# A nanobody against the copper chaperone CopZ

The surface this binder covers on CopZ, a copper chaperone from Halanaerobium, runs along an exposed strand edge, with a helix on one side and a loop at the end. It mixes charged side chains, greasy patches and backbone groups free to form hydrogen bonds. Nothing here is measured: the structures and all effects on binding are computed.

Target sequence: MTAKIKNNAELVIKIEGMKCFYCFTVVADILREFDGIKEIRVGLNKGNAIVRYDKEKVSSEELLESLKKAGYNAVPKN

Starting nanobody: QVQLQESGGGLVQAGGSLRLSCAASGISLRDTSNAWYRQTPGKQRERIAIIELDGRIEYVDSVKGRFTISRDDAKNTMYLQMNSLIPEDTAVYYCNLEITADGYMTIFWGRGTQVTVSS

The two are predicted to dock like this:
Amino acid sequence: MTAKIKNNAELVIKIEGMKCFYCFTVVADILREFDGIKEIRVGLNKGNAIVRYDKEKVSSEELLESLKKAGYNAVPKN
Amino acid sequence: QVQLQESGGGLVQAGGSLRLSCAASGISLRDTSNAWYRQTPGKQRERIAIIELDGRIEYVDSVKGRFTISRDDAKNTMYLQMNSLIPEDTAVYYCNLEITADGYMTIFWGRGTQVTVSS
Repeated sequence: MTAKIKNNAELVIKIEGMKCFYCFTVVADILREFDGIKEIRVGLNKGNAIVRYDKEKVSSEELLESLKKAGYNAVPKN
Repeated sequence: QVQLQESGGGLVQAGGSLRLSCAASGISLRDTSNAWYRQTPGKQRERIAIIELDGRIEYVDSVKGRFTISRDDAKNTMYLQMNSLIPEDTAVYYCNLEITADGYMTIFWGRGTQVTVSS
């Protein structure tokens, strides 16, 4: 099988309510547990995160729900 | 674009050794902290060895004395020498780089390499 694999995707997340000093590391710690994560960028004073990932291994919905379960108001940025 | 590629994993008998490699492109290992993580199904990913930006090396207790992290700057490649392997070392092993700059904490992950230690 010779199908082209387009497995890199990017999700830009707006995270409201990040008020503690350690919230940025907690966000990164939550996201790294998924298979397929390639890169995580967390804005230290910007209220956002940018995630590059393999869409065949994890979905944007799973990433967002993990942050919401941890108590963050995380929505995709349009 | 930064890319990390692990290699050297595989099946090995208990008591054996493996050497994992992580070749990096698009970033110099000297500019980041460099770490190995491992993960078993159903458990959180665990950092087991790290070279900090200042060159300090740390290991978790479960691998200390058996595993050695190192780096070859000319090849831009990080290594994990794993000796005296036991079945509990079975996991997917990931290389990891981290840098804080320009208002961002940026973390890079390899795709992982499976290590399986049979009894």

Numbering is sequential along each chain, with no antibody scheme. The binder's third hypervariable loop, CDR3, lies along the target's strand, and binder residues 103, 105, 107 and 109 pair backbone to backbone with target Leu44, Val42, Ile40 and Lys38. The nanobody's framework meets target Arg32 and Glu33 on the helix. Each trial mutates the running best, initially this starting design.

## p.Gly103Ala

If we introduce p.Gly103Ala, does predicted binding go down? Yes, it drops. The backbone hydrogen bond to target Leu44 survives and the added methyl finds no partner, so the contacts do not explain the loss. The loop may need glycine's small size or backbone freedom here.

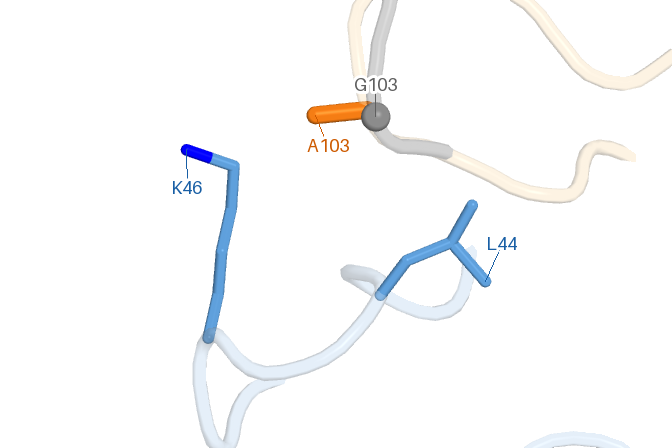
p.Gly103Ala near target Leu44 and Lys46, with the old residue in gray, the new in orange and the target in blue. In every panel, a dashed line is a polar contact in that particular model; the discussion ignores those that don't recur across predictions.

## p.Gly103Lys

Is p.Gly103Lys predicted to enhance affinity, reduce it or leave it alone? To reduce it greatly. Glycine bonds to target Leu44, but the lysine variant has no reliable pose from which to read contacts. A long side chain may simply fit this spot poorly.

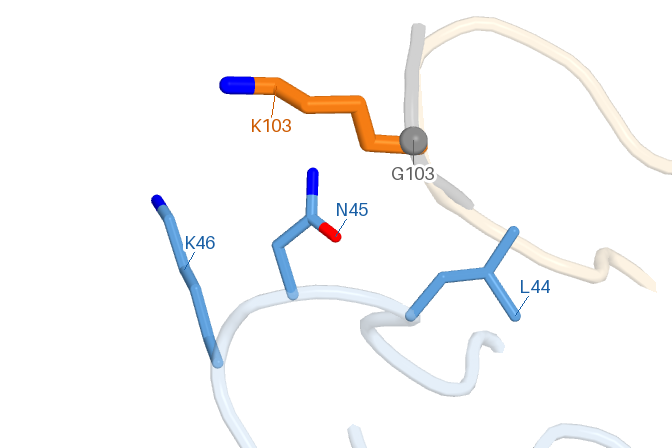
p.Gly103Lys near target Leu44, Asn45 and Lys46.

## p.Tyr104Glu + p.Met105Tyr

What's the verdict on p.Tyr104Glu + p.Met105Tyr? Unfavourable, with weaker predicted binding. Binder Tyr104 lies across target Arg41, Val42, Gly43 and Lys46 and hydrogen-bonds to Asn48; glutamate keeps only Arg41, forming a salt bridge. Binder Tyr105 trades methionine's contact with target Phe24 for Ala28. The salt bridge may not repay the lost ring, though the two effects are entangled.

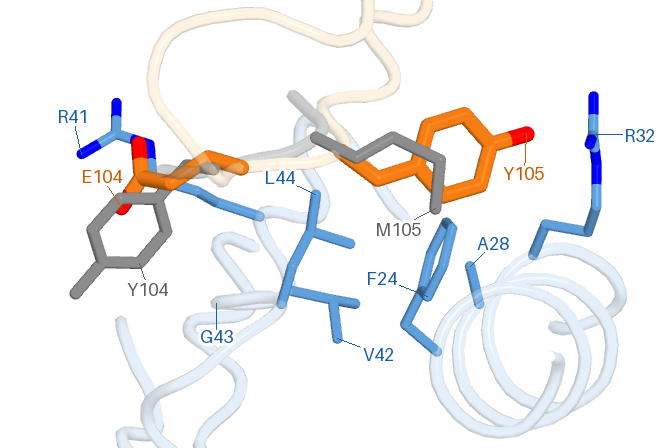
p.Tyr104Glu + p.Met105Tyr with target Phe24, Ala28 and Arg41 to Leu44.

## p.Tyr104Leu + p.Ile107Leu

Does the p.Tyr104Leu + p.Ile107Leu variant hold the target as well as before? No, it is predicted to hold far less well, and its pose is too uncertain to interpret. Leucine lacks the flat ring and hydroxyl that binder Tyr104 offers the target, a plausible cause, but position 107 changes too.

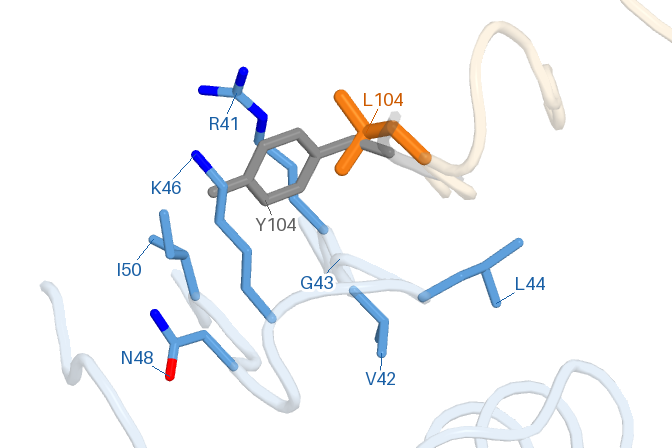
p.Tyr104Leu near target Arg41, Gly43, Lys46 and Asn48.

## p.Ser28Leu

Does p.Ser28Leu push predicted affinity up or down? Neither, it seems. This position in the binder's CDR1 makes no lasting target contact as serine or leucine, so the greasier side chain has nothing to grip. The starting design remains the running best.

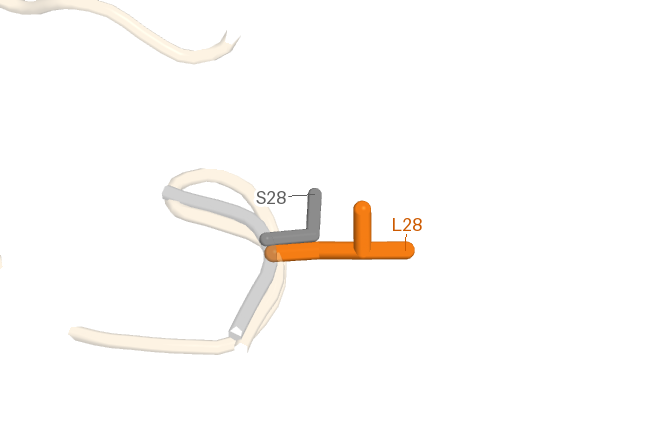
p.Ser28Leu, with no target residue close enough to draw.

## p.Thr100Ile + p.Phe108Trp

Is predicted binding better after p.Thr100Ile + p.Phe108Trp, or not? Better, yes, and both mutations join the running best. Binder residue 100 only grazes target Leu44 either way. Tryptophan rests on target Glu39 as phenylalanine does, and adds a hydrogen bond, which its ring NH can donate. Binder Met105 also reaches target Ala28. The new bond is a likely contributor, though neither mutation is tested alone.

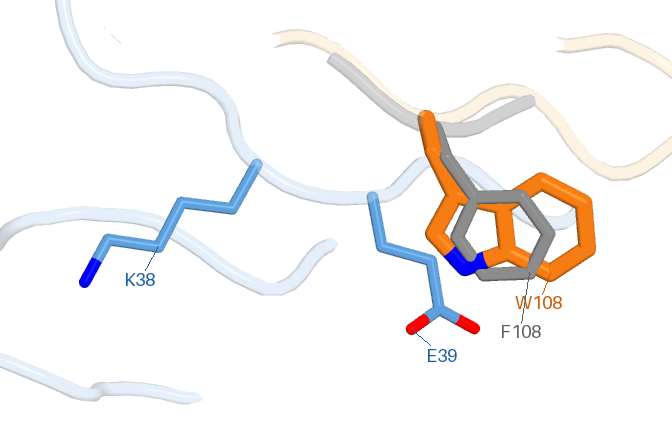
p.Phe108Trp beside target Lys38 and Glu39.

## p.Ile100Glu + p.Ile107Leu

With p.Ile100Glu + p.Ile107Leu, does predicted binding fall? Yes, steeply. Glutamate presses against target Leu44, leucine adds packing to the backbone bond with target Ile40, and binder Met105 loses target Ala28. A charge beside greasy Leu44 could be costly, but the contacts do not settle the cause.

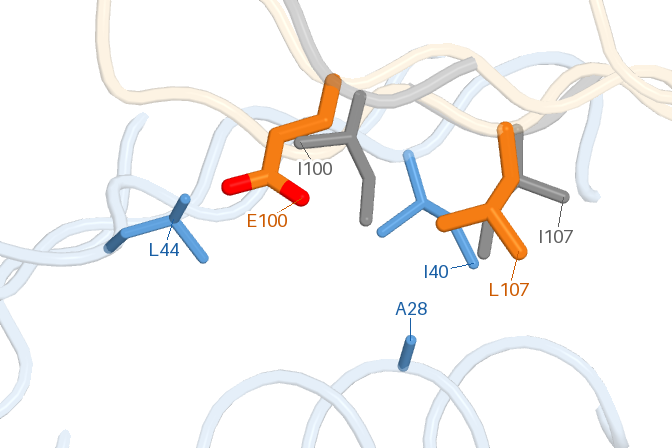
p.Ile100Glu + p.Ile107Leu with target Ala28, Ile40 and Leu44.

## p.Asp54Ser + p.Trp108Phe

How should p.Asp54Ser + p.Trp108Phe be categorised? As affinity-reducing, in the prediction. Binder position 54, in CDR2, has no stable target contact before or after. Phenylalanine still leans on target Glu39 but cannot hydrogen-bond to it, and binder Arg45 loses its backbone bond to target Glu33. This supports a role for tryptophan without isolating it.

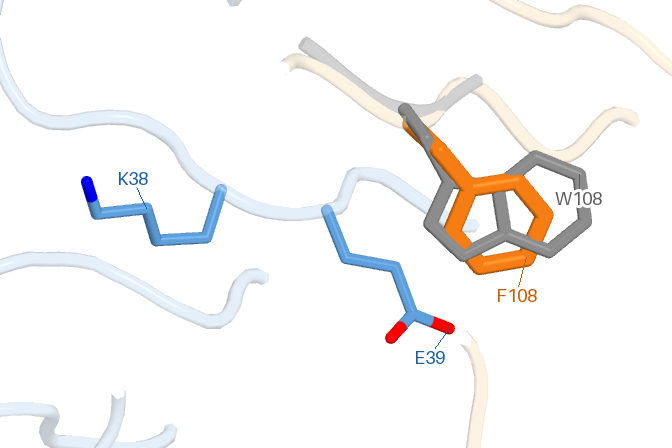
p.Trp108Phe beside target Lys38 and Glu39.

## p.Tyr104Val + p.Ile107Arg

What is the verdict on p.Tyr104Val + p.Ile107Arg? Very unfavourable, with much weaker predicted binding. Of tyrosine's target partners, valine keeps only Arg41. The new arginine reaches target Ala28 and forms a salt bridge with Asp29, but sits near the like charge of Arg32. Lost coverage at 104 probably matters, and arginine's gains come with possible repulsion.

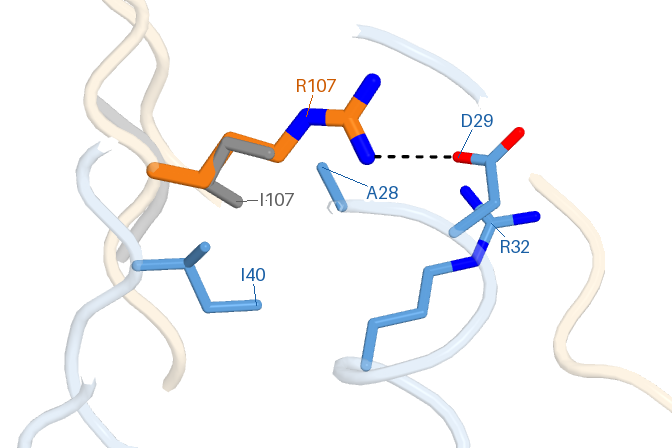
p.Ile107Arg among target Ala28, Asp29, Arg32 and Ile40.

## p.Tyr104Phe

Does the p.Tyr104Phe variant hold on as well as the running best? No, its predicted grip is weaker. The ring stays on target Arg41 and Gly43 but loses Val42, Lys46 and the hydrogen bond to Asn48. Only a hydroxyl is removed, which suggests that this group helps seat the whole ring.

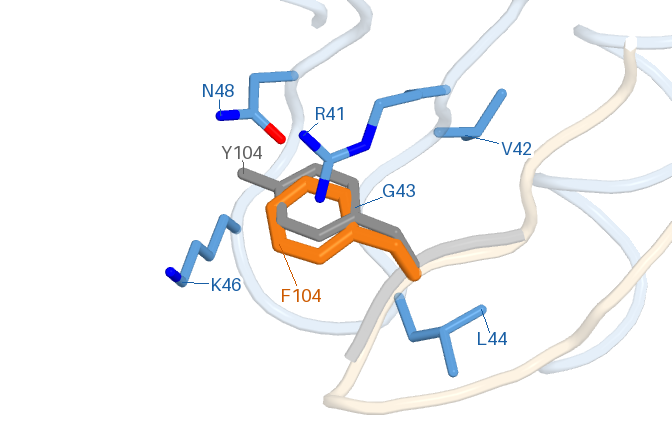
p.Tyr104Phe near target Arg41, Gly43, Lys46 and Asn48.

## p.Ile100Lys + p.Ile107Arg

Which way does p.Ile100Lys + p.Ile107Arg move predicted affinity? Neither way appreciably, so the running best stands. Lysine settles against target Phe24, and arginine again pairs with target Asp29 close to Arg32. Binder Tyr37 loses its bond to target Arg32 while other framework bonds form, so gains and losses may cancel. Arginine is evidently tolerable here, which points toward valine as the problem in p.Tyr104Val + p.Ile107Arg.

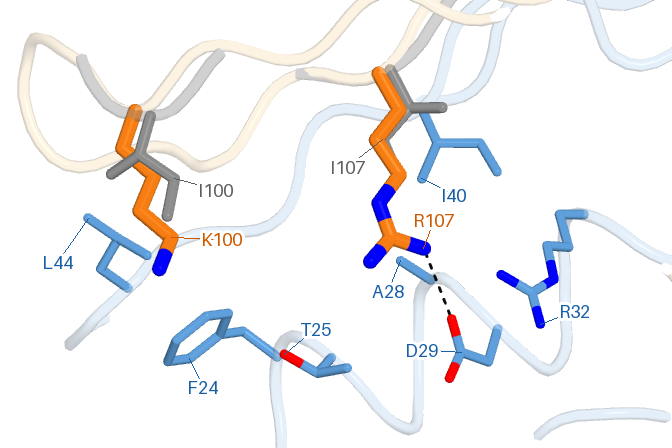
p.Ile100Lys + p.Ile107Arg with target Phe24, Asp29 and Arg32.

## p.Gly103Ile + p.Met105Val

Does p.Gly103Ile + p.Met105Val improve predicted binding, or not? It does not; binding is far worse. Both backbone bonds persist and isoleucine touches target Asn45, but the shorter valine gives up Thr25 and Ala28 on the target's helix. Binder Tyr104 also slips off target Val42 and Gly43, so either mutation may be unsettling the loop.

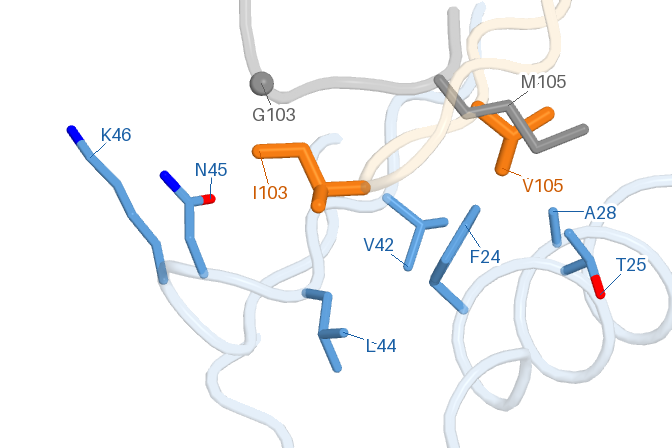
p.Gly103Ile + p.Met105Val with target Phe24, Thr25, Ala28 and Asn45.

## p.Tyr104Phe + p.Ile107Leu

If we make p.Tyr104Phe + p.Ile107Leu, does predicted binding go down? Yes, sharply. Phenylalanine covers target Arg41 to Gly43 but again loses Lys46 and Asn48, while leucine adds packing on target Ile40. The fall exceeds that for p.Tyr104Phe alone, a difference the contacts leave unexplained.

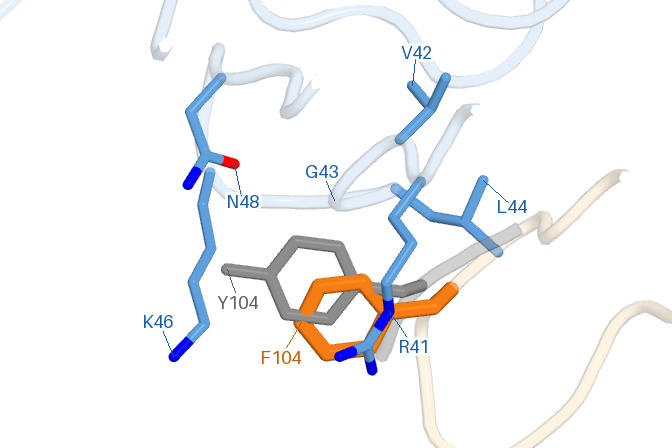
p.Tyr104Phe near target Arg41, Val42, Gly43 and Asn48.

## p.Thr106Ile + p.Ile107Leu

Is p.Thr106Ile + p.Ile107Leu predicted to enhance affinity, reduce it or be neutral? To enhance it, and both mutations enter the running best. Isoleucine drops threonine's contact with target Glu39 but stays on Arg41, whose hydrocarbon stem can suit a greasy partner. Leucine packs against target Ile40, and binder Gln39 and Arg45 gain hydrogen bonds to target Glu33 and Arg32 respectively. Leucine also appears in earlier losing pairs, so its value may depend on its neighbours.

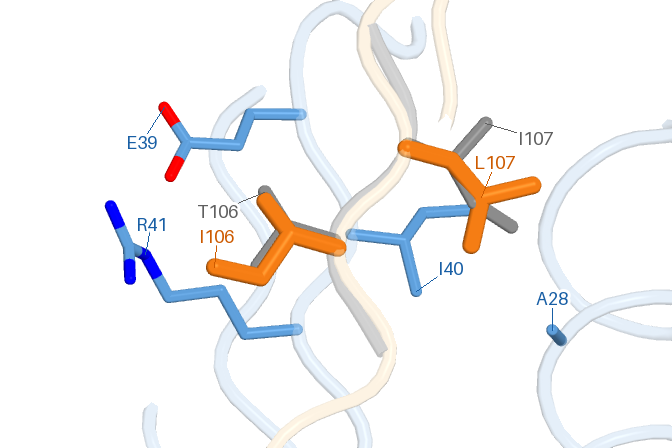
p.Thr106Ile + p.Ile107Leu with target Ala28, Glu39, Ile40 and Arg41.

## p.Gly103Tyr

What's the verdict on p.Gly103Tyr? Strongly unfavourable for predicted binding. Tyrosine keeps the backbone bond to target Leu44 and touches Asn45, yet binder Gln39 and Arg45 lose their bonds to target Glu33. Bulk at this end of the loop may shift the whole nanobody.

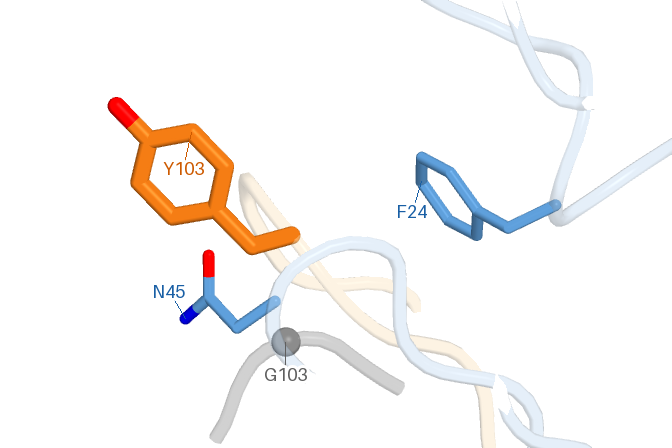
p.Gly103Tyr near target Phe24 and Asn45, with the old binder laid onto the new pose.

## p.Ile100Val + p.Tyr104Phe

Does the p.Ile100Val + p.Tyr104Phe variant cling as well as before? No, far less well in the prediction. Binder residue 100 stays marginal, brushing target Phe24 instead of Leu44. In the running best, Tyr104 also packs on target Asn48 and Ile50; phenylalanine merely skims Phe24, Val42 and Gly43. The missing hydroxyl is again the likelier cause.

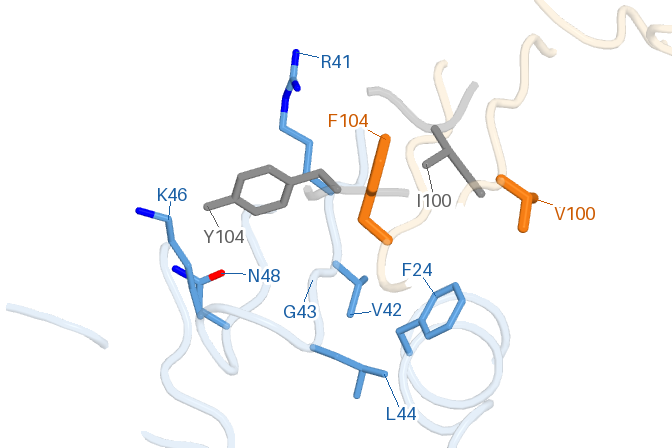
p.Ile100Val + p.Tyr104Phe with target Phe24, Val42, Gly43 and Asn48.

## p.Tyr104Ser

Does p.Tyr104Ser send predicted affinity up or down? Down, a long way. Serine has a hydroxyl but loses the bond to target Asn48 and nearly all of tyrosine's packing, and framework bonds to target Arg32 and Glu33 are lost too. The hydroxyl apparently needs a ring to carry it into place.

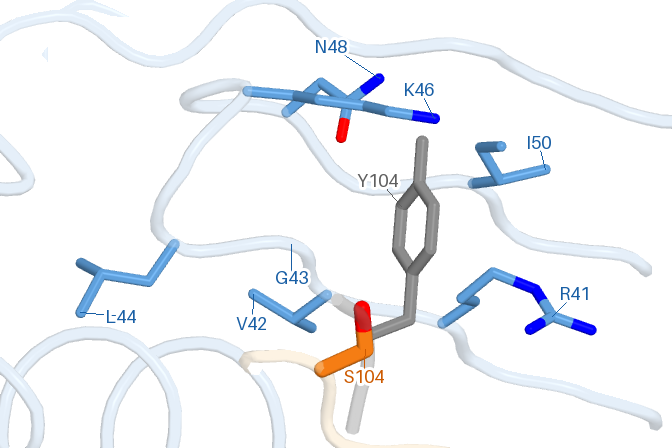
p.Tyr104Ser near target Arg41, Lys46, Asn48 and Ile50.

## p.Gly103Leu + p.Leu107Glu

Is predicted binding better after p.Gly103Leu + p.Leu107Glu? No, it is much worse, and no trustworthy pose emerges. The pair adds bulk where glycine meets target Leu44 and puts a charge where leucine meets greasy target Ile40. Either could be responsible.

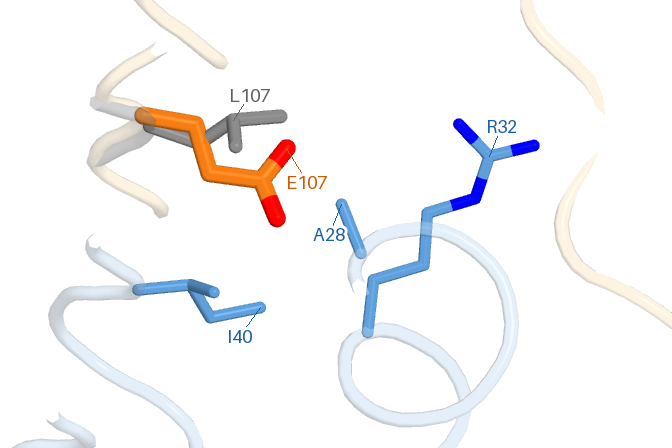
p.Leu107Glu near target Ala28, Arg32 and Ile40, with the variant laid onto the earlier design's pose.

## p.Met105Tyr

If we introduce p.Met105Tyr, does predicted binding go down? No, it goes up, and the mutation is kept. Tyrosine retains methionine's backbone bond to target Val42 and its contacts with Phe24 and Thr25, and adds Ala28, which binder Leu107 now touches too. The broad ring seems to cover the helix better, although binder Tyr104 loses some packing on target Asn48. This suggests that glutamate caused the loss in p.Tyr104Glu + p.Met105Tyr, albeit in a different background.

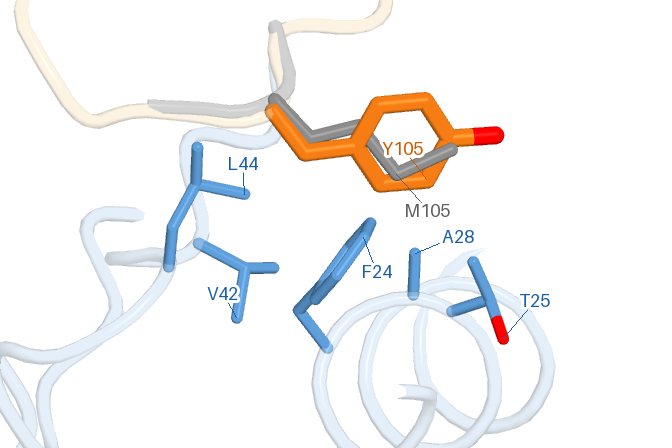
p.Met105Tyr against target Phe24, Thr25, Ala28 and Val42.

## What this target wants

The overall best design carries p.Thr100Ile + p.Met105Tyr + p.Thr106Ile + p.Ile107Leu + p.Phe108Trp. It is predicted to bind far better than the start, with a confidently modelled interface.

Final nanobody: QVQLQESGGGLVQAGGSLRLSCAASGISLRDTSNAWYRQTPGKQRERIAIIELDGRIEYVDSVKGRFTISRDDAKNTMYLQMNSLIPEDTAVYYCNLEIIADGYYILWWGRGTQVTVSS

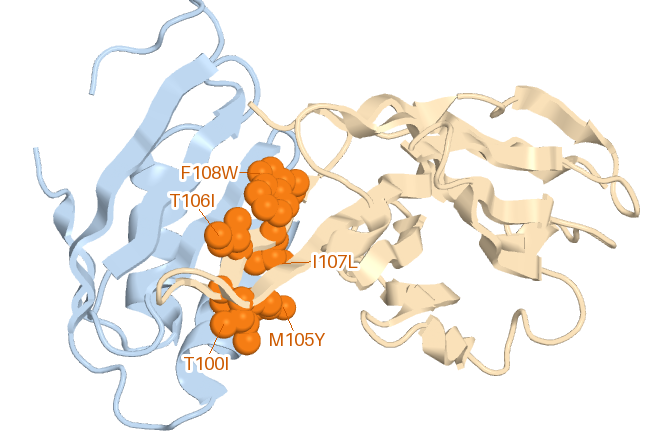
The whole final complex, with the target pale blue, the binder pale orange and side chains that differ from the start as orange spheres.

The predictions favour a CDR3 whose backbone pairs with the target's strand edge, while binder Tyr37, Gln39, Gln44 and Arg45 hold target Arg32 and Glu33. Within the loop, they favour glycine at 103 and tyrosine at 104, whose ring covers target Arg41 to Gly43 and whose hydroxyl can reach Asn48. At 105 they prefer tyrosine against the target's helix. With less certainty, because these mutations arrive in pairs, they favour greasy side chains at 106 and 107, against target Arg41 and Ile40, and tryptophan at 108 to bond with target Glu39. Position 100 remains peripheral.

The predictions argue against adding any side chain at 103 or giving up either the ring or the hydroxyl at 104. They also give little reason to chase salt bridges or to mutate positions away from the interface, since no variant doing either comes out ahead.